# A nanobody for Pseudomonas TerB, one variant at a time

The target, tellurium resistance protein TerB from Pseudomonas: MVSETSELLVTLDKLILSLKCTGKTGPAEFFAKKSIELQAGGTADAALQGLSTCIAIAQYGDFTFSEERLLEAVVEAAIRGRN

The starting nanobody: EVQLVESGGGLVQAGGSLRLFCAASGFTLSIYDMAWLRQAPGKRREWVALIYTSGNTDYADSVKDRFTISRDNAKNTVSLQMNSLKPEDTAIYFCARNYRRTRLLWGQGTQVTVSS

Modelled complex:
């Protein structure tokens, strides 16, 4: 069975890799932890909640245009996954 | 052929210590975030410890200050030092690689049983 969160996990992977590549270690580690939590069954709901409310993280990072677009997609997918 | 093989599990008395090892083959471990997860009988799988490519680490609240994750890039291994073990730490422990796919890659697991 393909995970219902597959789209979210793919988008997270793209965002994490870009953040690591552009030197944004703190944000990259935040999202990497959320990816693990989503895949560890007991923490998936909390991870979705954290992702649905995390848009402010971009305010403190120097996110590239593509990173901001990926973050928006992550937040939107997380909001949908909560419902 | 990409594999993760966990080892070091066993039976230990409460309060004791155990060190788990995870050997990676088919890929370079140092370029991935790595994790230990565990699954106790009748419970959902939970994450335990993370080591990031930066070398930073993170731990579940239930194991903080008792467990230490570390990486040996020369041996292509990750280990989990488990101290002050409790019966609730009894589980199958899995080493996992994050990224590259929507699913974690993990091994067969190693059983840890903590008796009181």
């Amino acid at each position: 069975m393909v995970s219902e969160t597959s789209e979210l996990l793919v988008t997270l992977d793209k965002l994490i890799l870009s953040l690591k590549c552009t030197g944004k270690t703190g944000p990259a580690e935040f999202f990497a932890k959320k990816s693990i939590e989503l895949q560890a069954g007991g923490t998936a709901d909390a991870a979705l909640q954290g992702l649905s409310t995390c848009i402010a993280i971009a305010q403190y990072g120097d996110f590239t245009f593509s990173e901001e677009r990926l973050l928006e997609a992550v937040v939107e997918a997380a909001i949908r996954g909560r419902n | 052929e990409v594999q993760l093989v966990e080892s070091g599990g066993g039976l230990v008395q409460a309060g004791g210590s155990l060190r788990l090892f995870c050997a990676a083959s088919g890929f370079t471990l140092s370029i991935y975030d790595m994790a230990w997860l565990r699954q106790a009988p009748g419970k959902r799988r939970e994450w335990v410890a993370l080591i990031y490519t930066s070398g930073n680490t993170d731990y579940a609240d239930s194991v903080k200050d008792r467990f230490t994750i570390s990486r040996d890039n020369a041996k292509n291994t990750v280990s989990l030092q488990m101290n002050s073990l409790k019966p609730e730490d009894t589980a199958i422990y899995f080493c996992a690689r994050n990224y590259r796919r929507t699913r974690l890659l993990w091994g067969q697991g190693t059983q840890v049983t903590v008796s009181s």

The site covers TerB's helical surface from Ser6 to Lys20 and from Thr25 to Gln39, plus the loop at Ala40, Gly41 and Thr43. Residues are numbered sequentially along each chain, not by an antibody scheme. All structures and binding effects are computed rather than measured, and may be mistaken.

Each variant is built on the running best, initially the starting nanobody, and only improvements carry forward.

## CDR1 and the base of CDR3

Q: Binder Asp33 forms a salt bridge with target Lys20. Is glutamate in place of Asp33 likely to hurt the interaction?

A: Yes, it is predicted to hurt. No reliable pose emerges, but since the charge is unchanged, the extra length may be responsible.

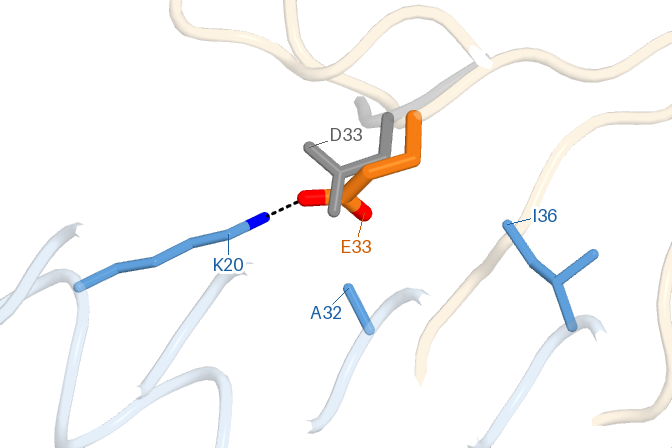
Glutamate in place of Asp33 near target Lys20, Ala32 and Ile36, with the old side chain gray, the new one orange and target residues blue. Dashes in these pictures mark polar contacts in a single prediction; a bond that most other predictions lack is treated as absent in the text.

Q: Binder Asn98 rests against target Ile36. Is binding preserved with aspartate in place of Asn98?

A: No, predicted binding is reduced, and the pose is uncertain. A negative charge may be unwelcome beside hydrophobic Ile36, in a site that also holds target Asp13.

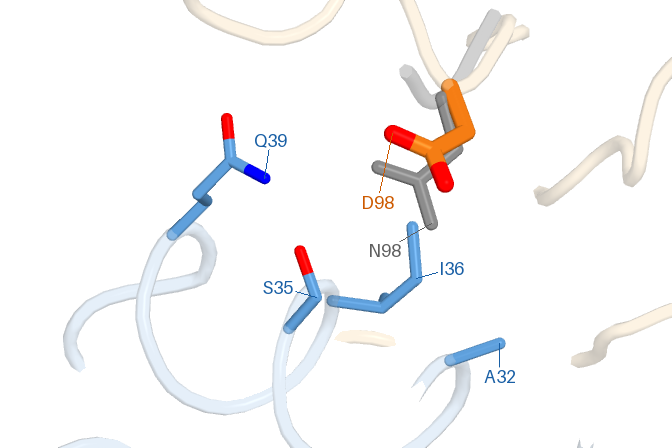
Aspartate in place of Asn98, near target Ser35, Ile36 and Gln39.

## The CDR2 face

Q: Binder Tyr52 lies against target Glu29 and Ala32, while Thr53 hydrogen-bonds to target Lys20. Before I order glutamate in place of Tyr52 with tyrosine in place of Thr53, does the pair hurt binding?

A: Yes, predicted binding suffers badly, with no dependable pose. Glutamate could repel Glu29, and tyrosine could disrupt the Lys20 bond, but their effects cannot be separated.

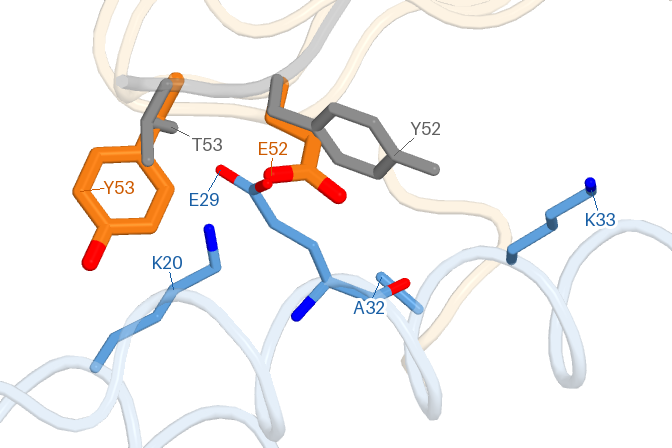
Glutamate in place of Tyr52 and tyrosine in place of Thr53, overlaid on the earlier pose near target Lys20, Glu29 and Ala32.

Q: Is tryptophan in place of Tyr52, the ring against target Glu29 and Ala32, harmful or helpful?

A: Harmful, according to the prediction. The nanobody cannot be placed with confidence; perhaps the double ring is too large here.

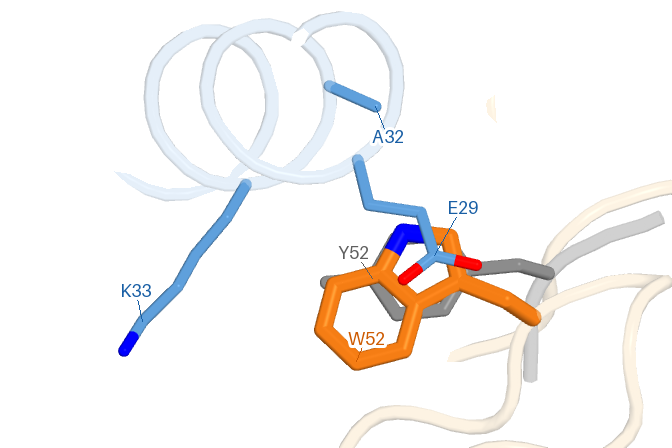
Tryptophan in place of Tyr52, near target Glu29, Ala32 and Lys33.

Q: Binder Leu50 sits against target Lys33 and Ile36. Could you check whether tyrosine in place of Leu50 beats the running best?

A: It is predicted to be a poorer binder. Its contacts are uncertain, though a rigid ring may crowd a space that suits leucine.

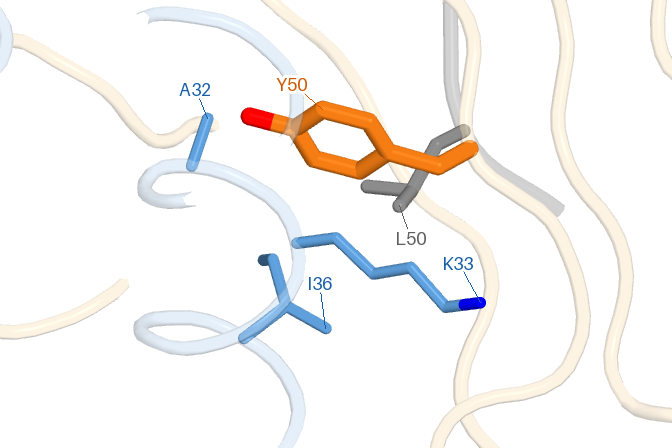
Tyrosine in place of Leu50, near target Ala32, Lys33 and Ile36.

## CDR3 and its neighbouring loops

Q: Binder Tyr52 meets target Glu29 and Ala32, and Thr102 meets target Ser6 and Val10. Would phenylalanine in place of Tyr52 with glycine in place of Thr102 hurt the interaction?

A: No, the pair is expected to help, and both changes carry forward. Phe52 keeps the ring's contacts, while Gly102 only grazes target Leu9, Val10, Asp13 and Gln39. Glycine may let CDR3 settle more comfortably, though this variant isolates neither change.

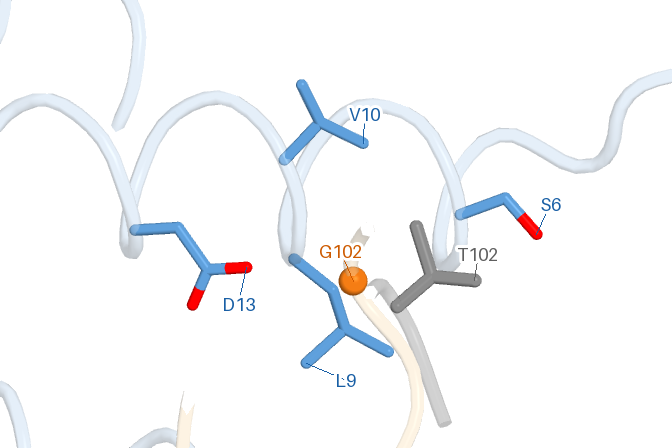
Glycine in place of Thr102, near target Ser6, Leu9, Val10 and Asp13.

Q: Binder Asn98 now hydrogen-bonds to target Ser35 and touches Ile36. Is binding preserved with lysine in place of Asn98?

A: Preserved and improved in the prediction, so Lys98 joins the running best. It forms a salt bridge with target Asp13. Binder Arg101 also gains contact with target Val10, and binder Arg103 hydrogen-bonds to target Ser6.

Binder Leu37, Thr53 and Tyr99 lose their respective interactions with target Ala40, Lys20 and Ile16. The new charge pairing plausibly helps outweigh those losses, and fits aspartate's poor showing here.

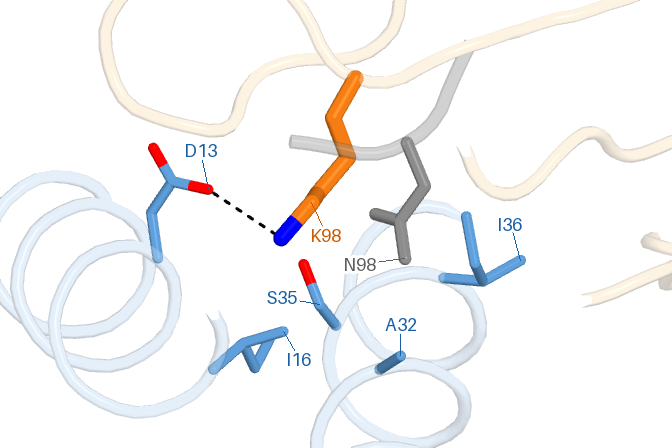
Lysine in place of Asn98, near target Asp13, Ile16, Ser35 and Ile36.

Q: Binder Asp33 still pairs with target Lys20. On this running best, does glutamate in place of Asp33 hurt binding?

A: Yes, predicted binding suffers again. Glu33 keeps the salt bridge and adds contact with target Ala32, so the contacts do not explain the loss. The shorter acid may simply fit with less strain.

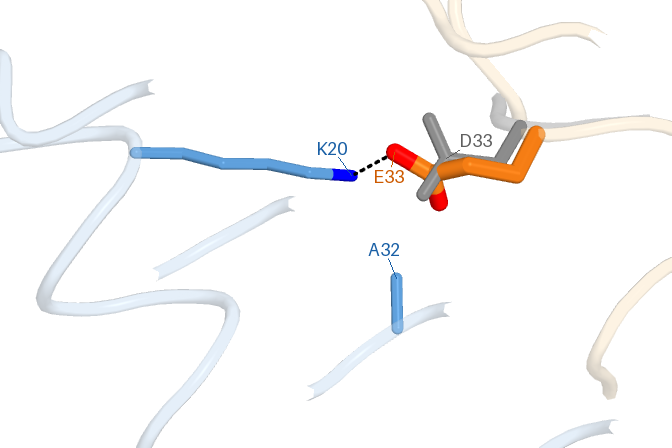
Glutamate in place of Asp33, near target Lys20 and Ala32.

Q: Binder Phe52 covers target Glu29 and Ala32. Binder Leu104 nestles against target Ile36 and Gln39, its backbone hydrogen-bonding to the latter. Is aspartate in place of Phe52 with phenylalanine in place of Leu104 harmful or helpful?

A: Very harmful, by prediction, and no trustworthy pose results. An acid beside Glu29 is again suspect, but crowding at position 104 could also contribute.

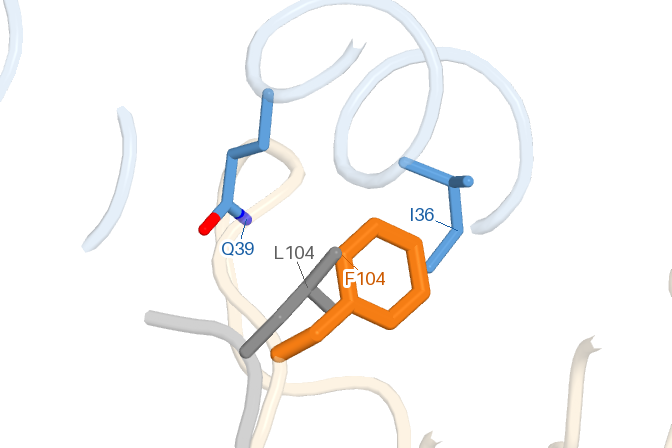
Phenylalanine in place of Leu104, overlaid on the earlier pose near target Ile36 and Gln39.

Q: Binder Arg101 touches target Val10, and Leu104 holds target Ile36 and Gln39. Does serine in place of Arg101 with isoleucine in place of Leu104 make a better binder?

A: No, it is predicted to be far poorer. Ser101 only brushes target Leu9 and Val10, while Ile104 keeps leucine's contacts. That hardly explains so large a drop, although isoleucine's branching near the backbone may fit awkwardly.

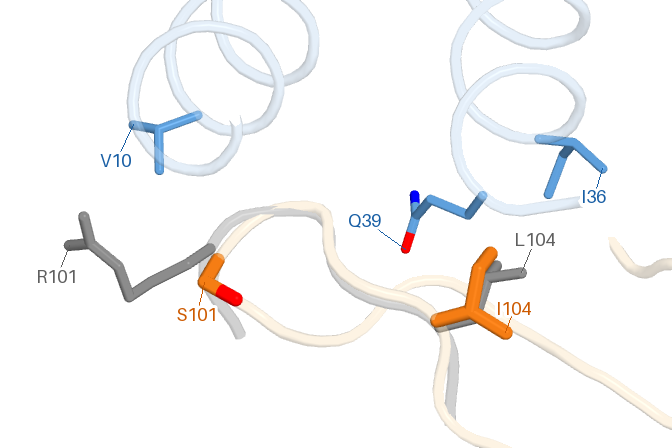
Serine in place of Arg101 and isoleucine in place of Leu104, near target Val10, Ile36 and Gln39.

Q: Is glycine in place of Arg101, which leans on target Val10, likely to hurt?

A: No, the predicted interaction stays about the same, and Arg101 remains. Gly101 makes a backbone-to-backbone hydrogen bond with Val10, which may offset the lost side chain.

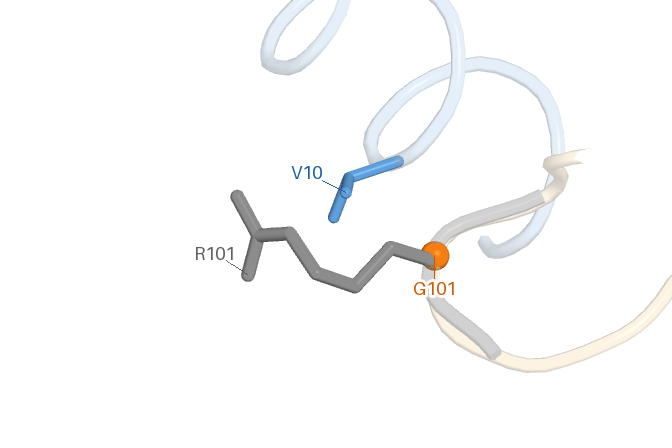
Glycine in place of Arg101, near target Val10.

## CDR2 along the Glu29 helix

Q: Binder Leu50 contacts target Lys33 and Ile36, while Thr53 now scarcely reaches target Lys20. Is binding preserved with glutamine in place of Leu50 and glutamate in place of Thr53?

A: No, predicted binding falls sharply. Gln50 keeps only Ile36, and binder Phe52 loses target Ala32. Yet Glu53 gains a salt bridge with Lys20, binder Leu37 regains target Ala40, and binder Arg45 adds a backbone bond to target Gly42. Poorer hydrophobic packing may outweigh these gains, but neither change is tested alone.

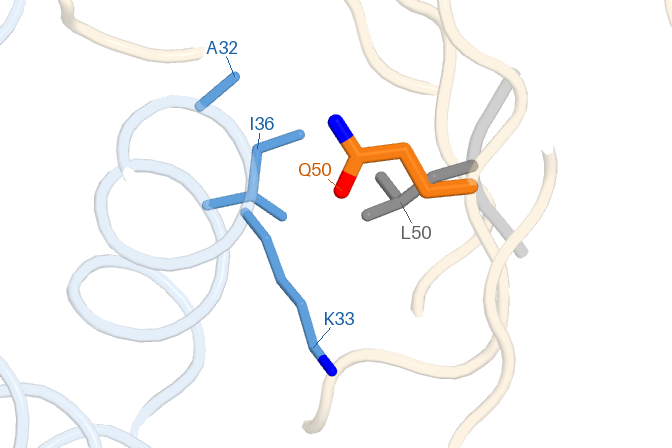
Glutamine in place of Leu50, near target Ala32, Lys33 and Ile36.

Q: Binder Phe52 lies over target Glu29 and Ala32. Before I order tyrosine in place of Phe52, does it hurt binding?

A: No, it is computed to be essentially neutral, and Phe52 stays. The ring contacts persist, though binder Asp58 loses its salt bridge with target Lys33. The hydroxyl seems unimportant, suggesting that Gly102 drives the earlier paired gain.

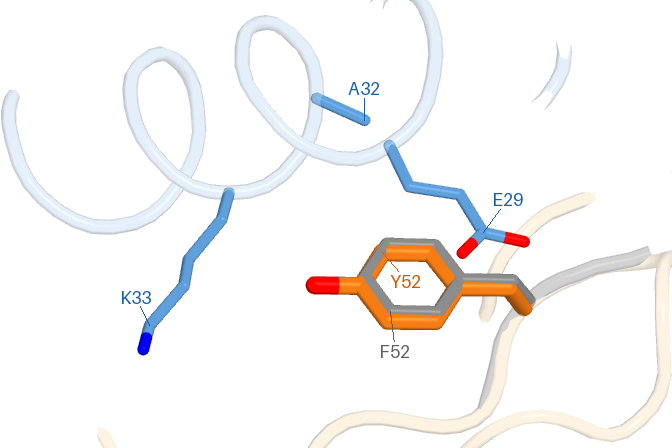
Tyrosine in place of Phe52, near target Glu29, Ala32 and Lys33.

Q: Binder Asn56 touches and hydrogen-bonds to target Glu29. Is tryptophan in place of Asn56 harmful or helpful?

A: Harmful, as modelled. Trp56 merely skims Glu29, while binder Phe52 and Asp58 lose their packing against target Ala32 and Lys33, respectively. The bulky ring probably both costs a hydrogen bond and unsettles its neighbours.

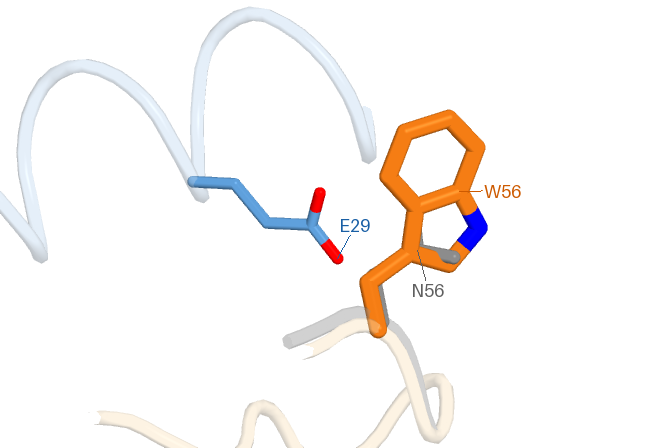
Tryptophan in place of Asn56, near target Glu29.

## The loops facing Val10, Asp13 and Lys20

Q: Binder Lys98 forms a salt bridge with target Asp13. Could you check whether arginine in place of Lys98 beats the running best?

A: Yes, it is the better predicted binder and becomes the running best. Arg98 keeps the bridge and adds contact with target Ile16, while binder Thr53 recovers its hydrogen bond to target Lys20. Arginine's broad, flat tip likely supplies packing as well as charge.

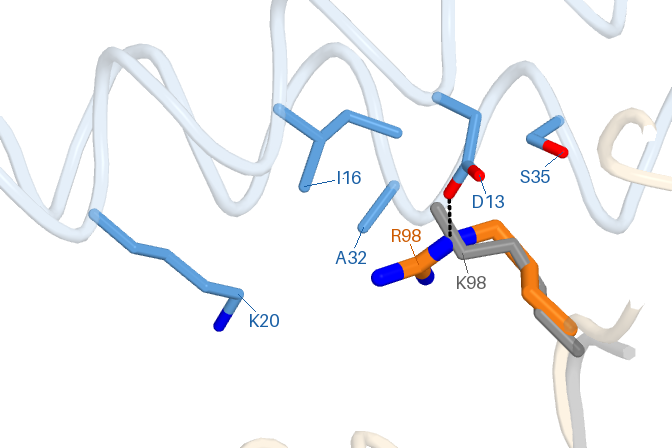
Arginine in place of Lys98, near target Asp13, Ile16 and Lys20.

Q: Binder Arg101 still rests on target Val10. With Arg98 present, would glycine in place of Arg101 hurt?

A: No, predicted binding is again about level, so Arg101 stays. The backbone bond to Val10 reappears, suggesting two comparable ways to engage that residue.

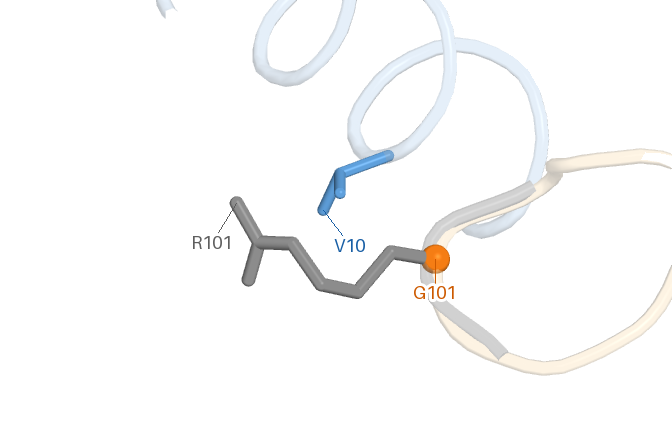
Glycine in place of Arg101, beside target Val10.

Q: Binder Asp33 pairs with target Lys20, and Tyr99 lightly touches target Asp13. Is binding preserved with asparagine in place of Asp33 and phenylalanine in place of Tyr99?

A: No, predicted binding is greatly reduced, and the pose is unresolved. Losing the charge that attracts Lys20 is a plausible cause, but the missing tyrosine hydroxyl may matter too.

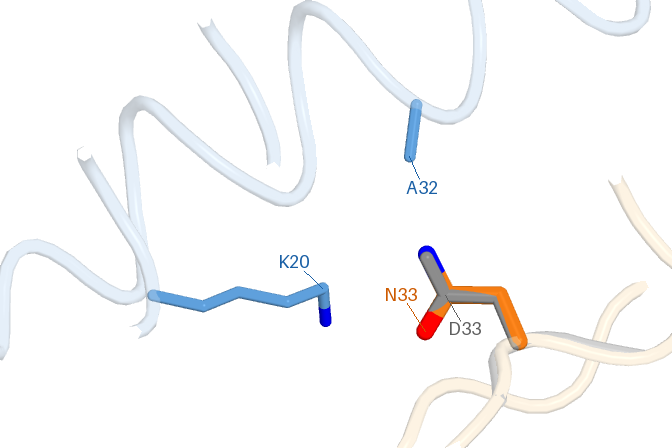
Asparagine in place of Asp33, overlaid on the earlier pose near target Lys20 and Ala32.

## The whole interface

The best design overall carries phenylalanine in place of Tyr52, arginine in place of Asn98 and glycine in place of Thr102. It is predicted to bind far better than the start, with a confidently modelled interface.

Its sequence: EVQLVESGGGLVQAGGSLRLFCAASGFTLSIYDMAWLRQAPGKRREWVALIFTSGNTDYADSVKDRFTISRDNAKNTVSLQMNSLKPEDTAIYFCARRYRRGRLLWGQGTQVTVSS

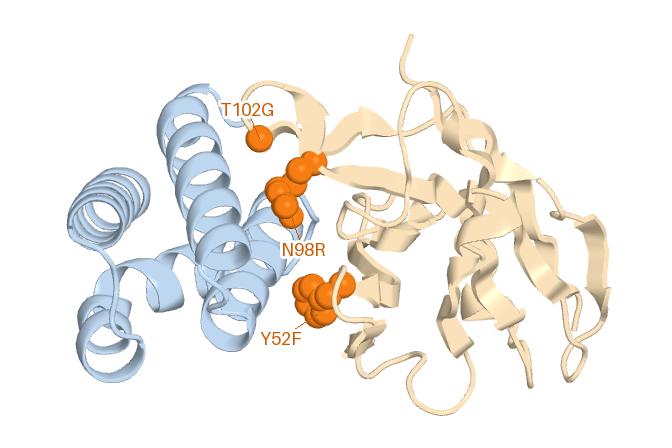
The final complex, with TerB pale blue, the nanobody pale orange and side chains that differ from the start as orange spheres.

The predictions favor complementary charges: a long, positive side chain at binder position 98, preferably arginine, for target Asp13, and aspartate at 33 for target Lys20. They also favor moderately sized hydrophobic groups, with leucines at binder positions 50 and 104 against target Ile36 and a single aromatic ring at 52 over target Glu29 and Ala32. Glycine appears to suit position 102, while 101 accepts arginine or glycine.

Around these positions, the modelled binder uses Thr53 to hydrogen-bond to target Lys20, Ser54 and Asn56 to bond to target Glu29, and Asp58 to pair with target Lys33. Its Gly102 and Leu104 backbones hold target Gln39. In the unvaried framework, Trp47 covers target Lys33, Ile36 and Ala40, and the Arg45 backbone bonds to target Gly41.

The predictions disfavor a longer acid at binder position 33, aspartate at 98, tyrosine at 50 and tryptophan at 52 or 56. Acids at 52, glutamine at 50, a neutral residue at 33 and replacements for Thr53 or Leu104 also look risky, though that evidence comes only from paired changes.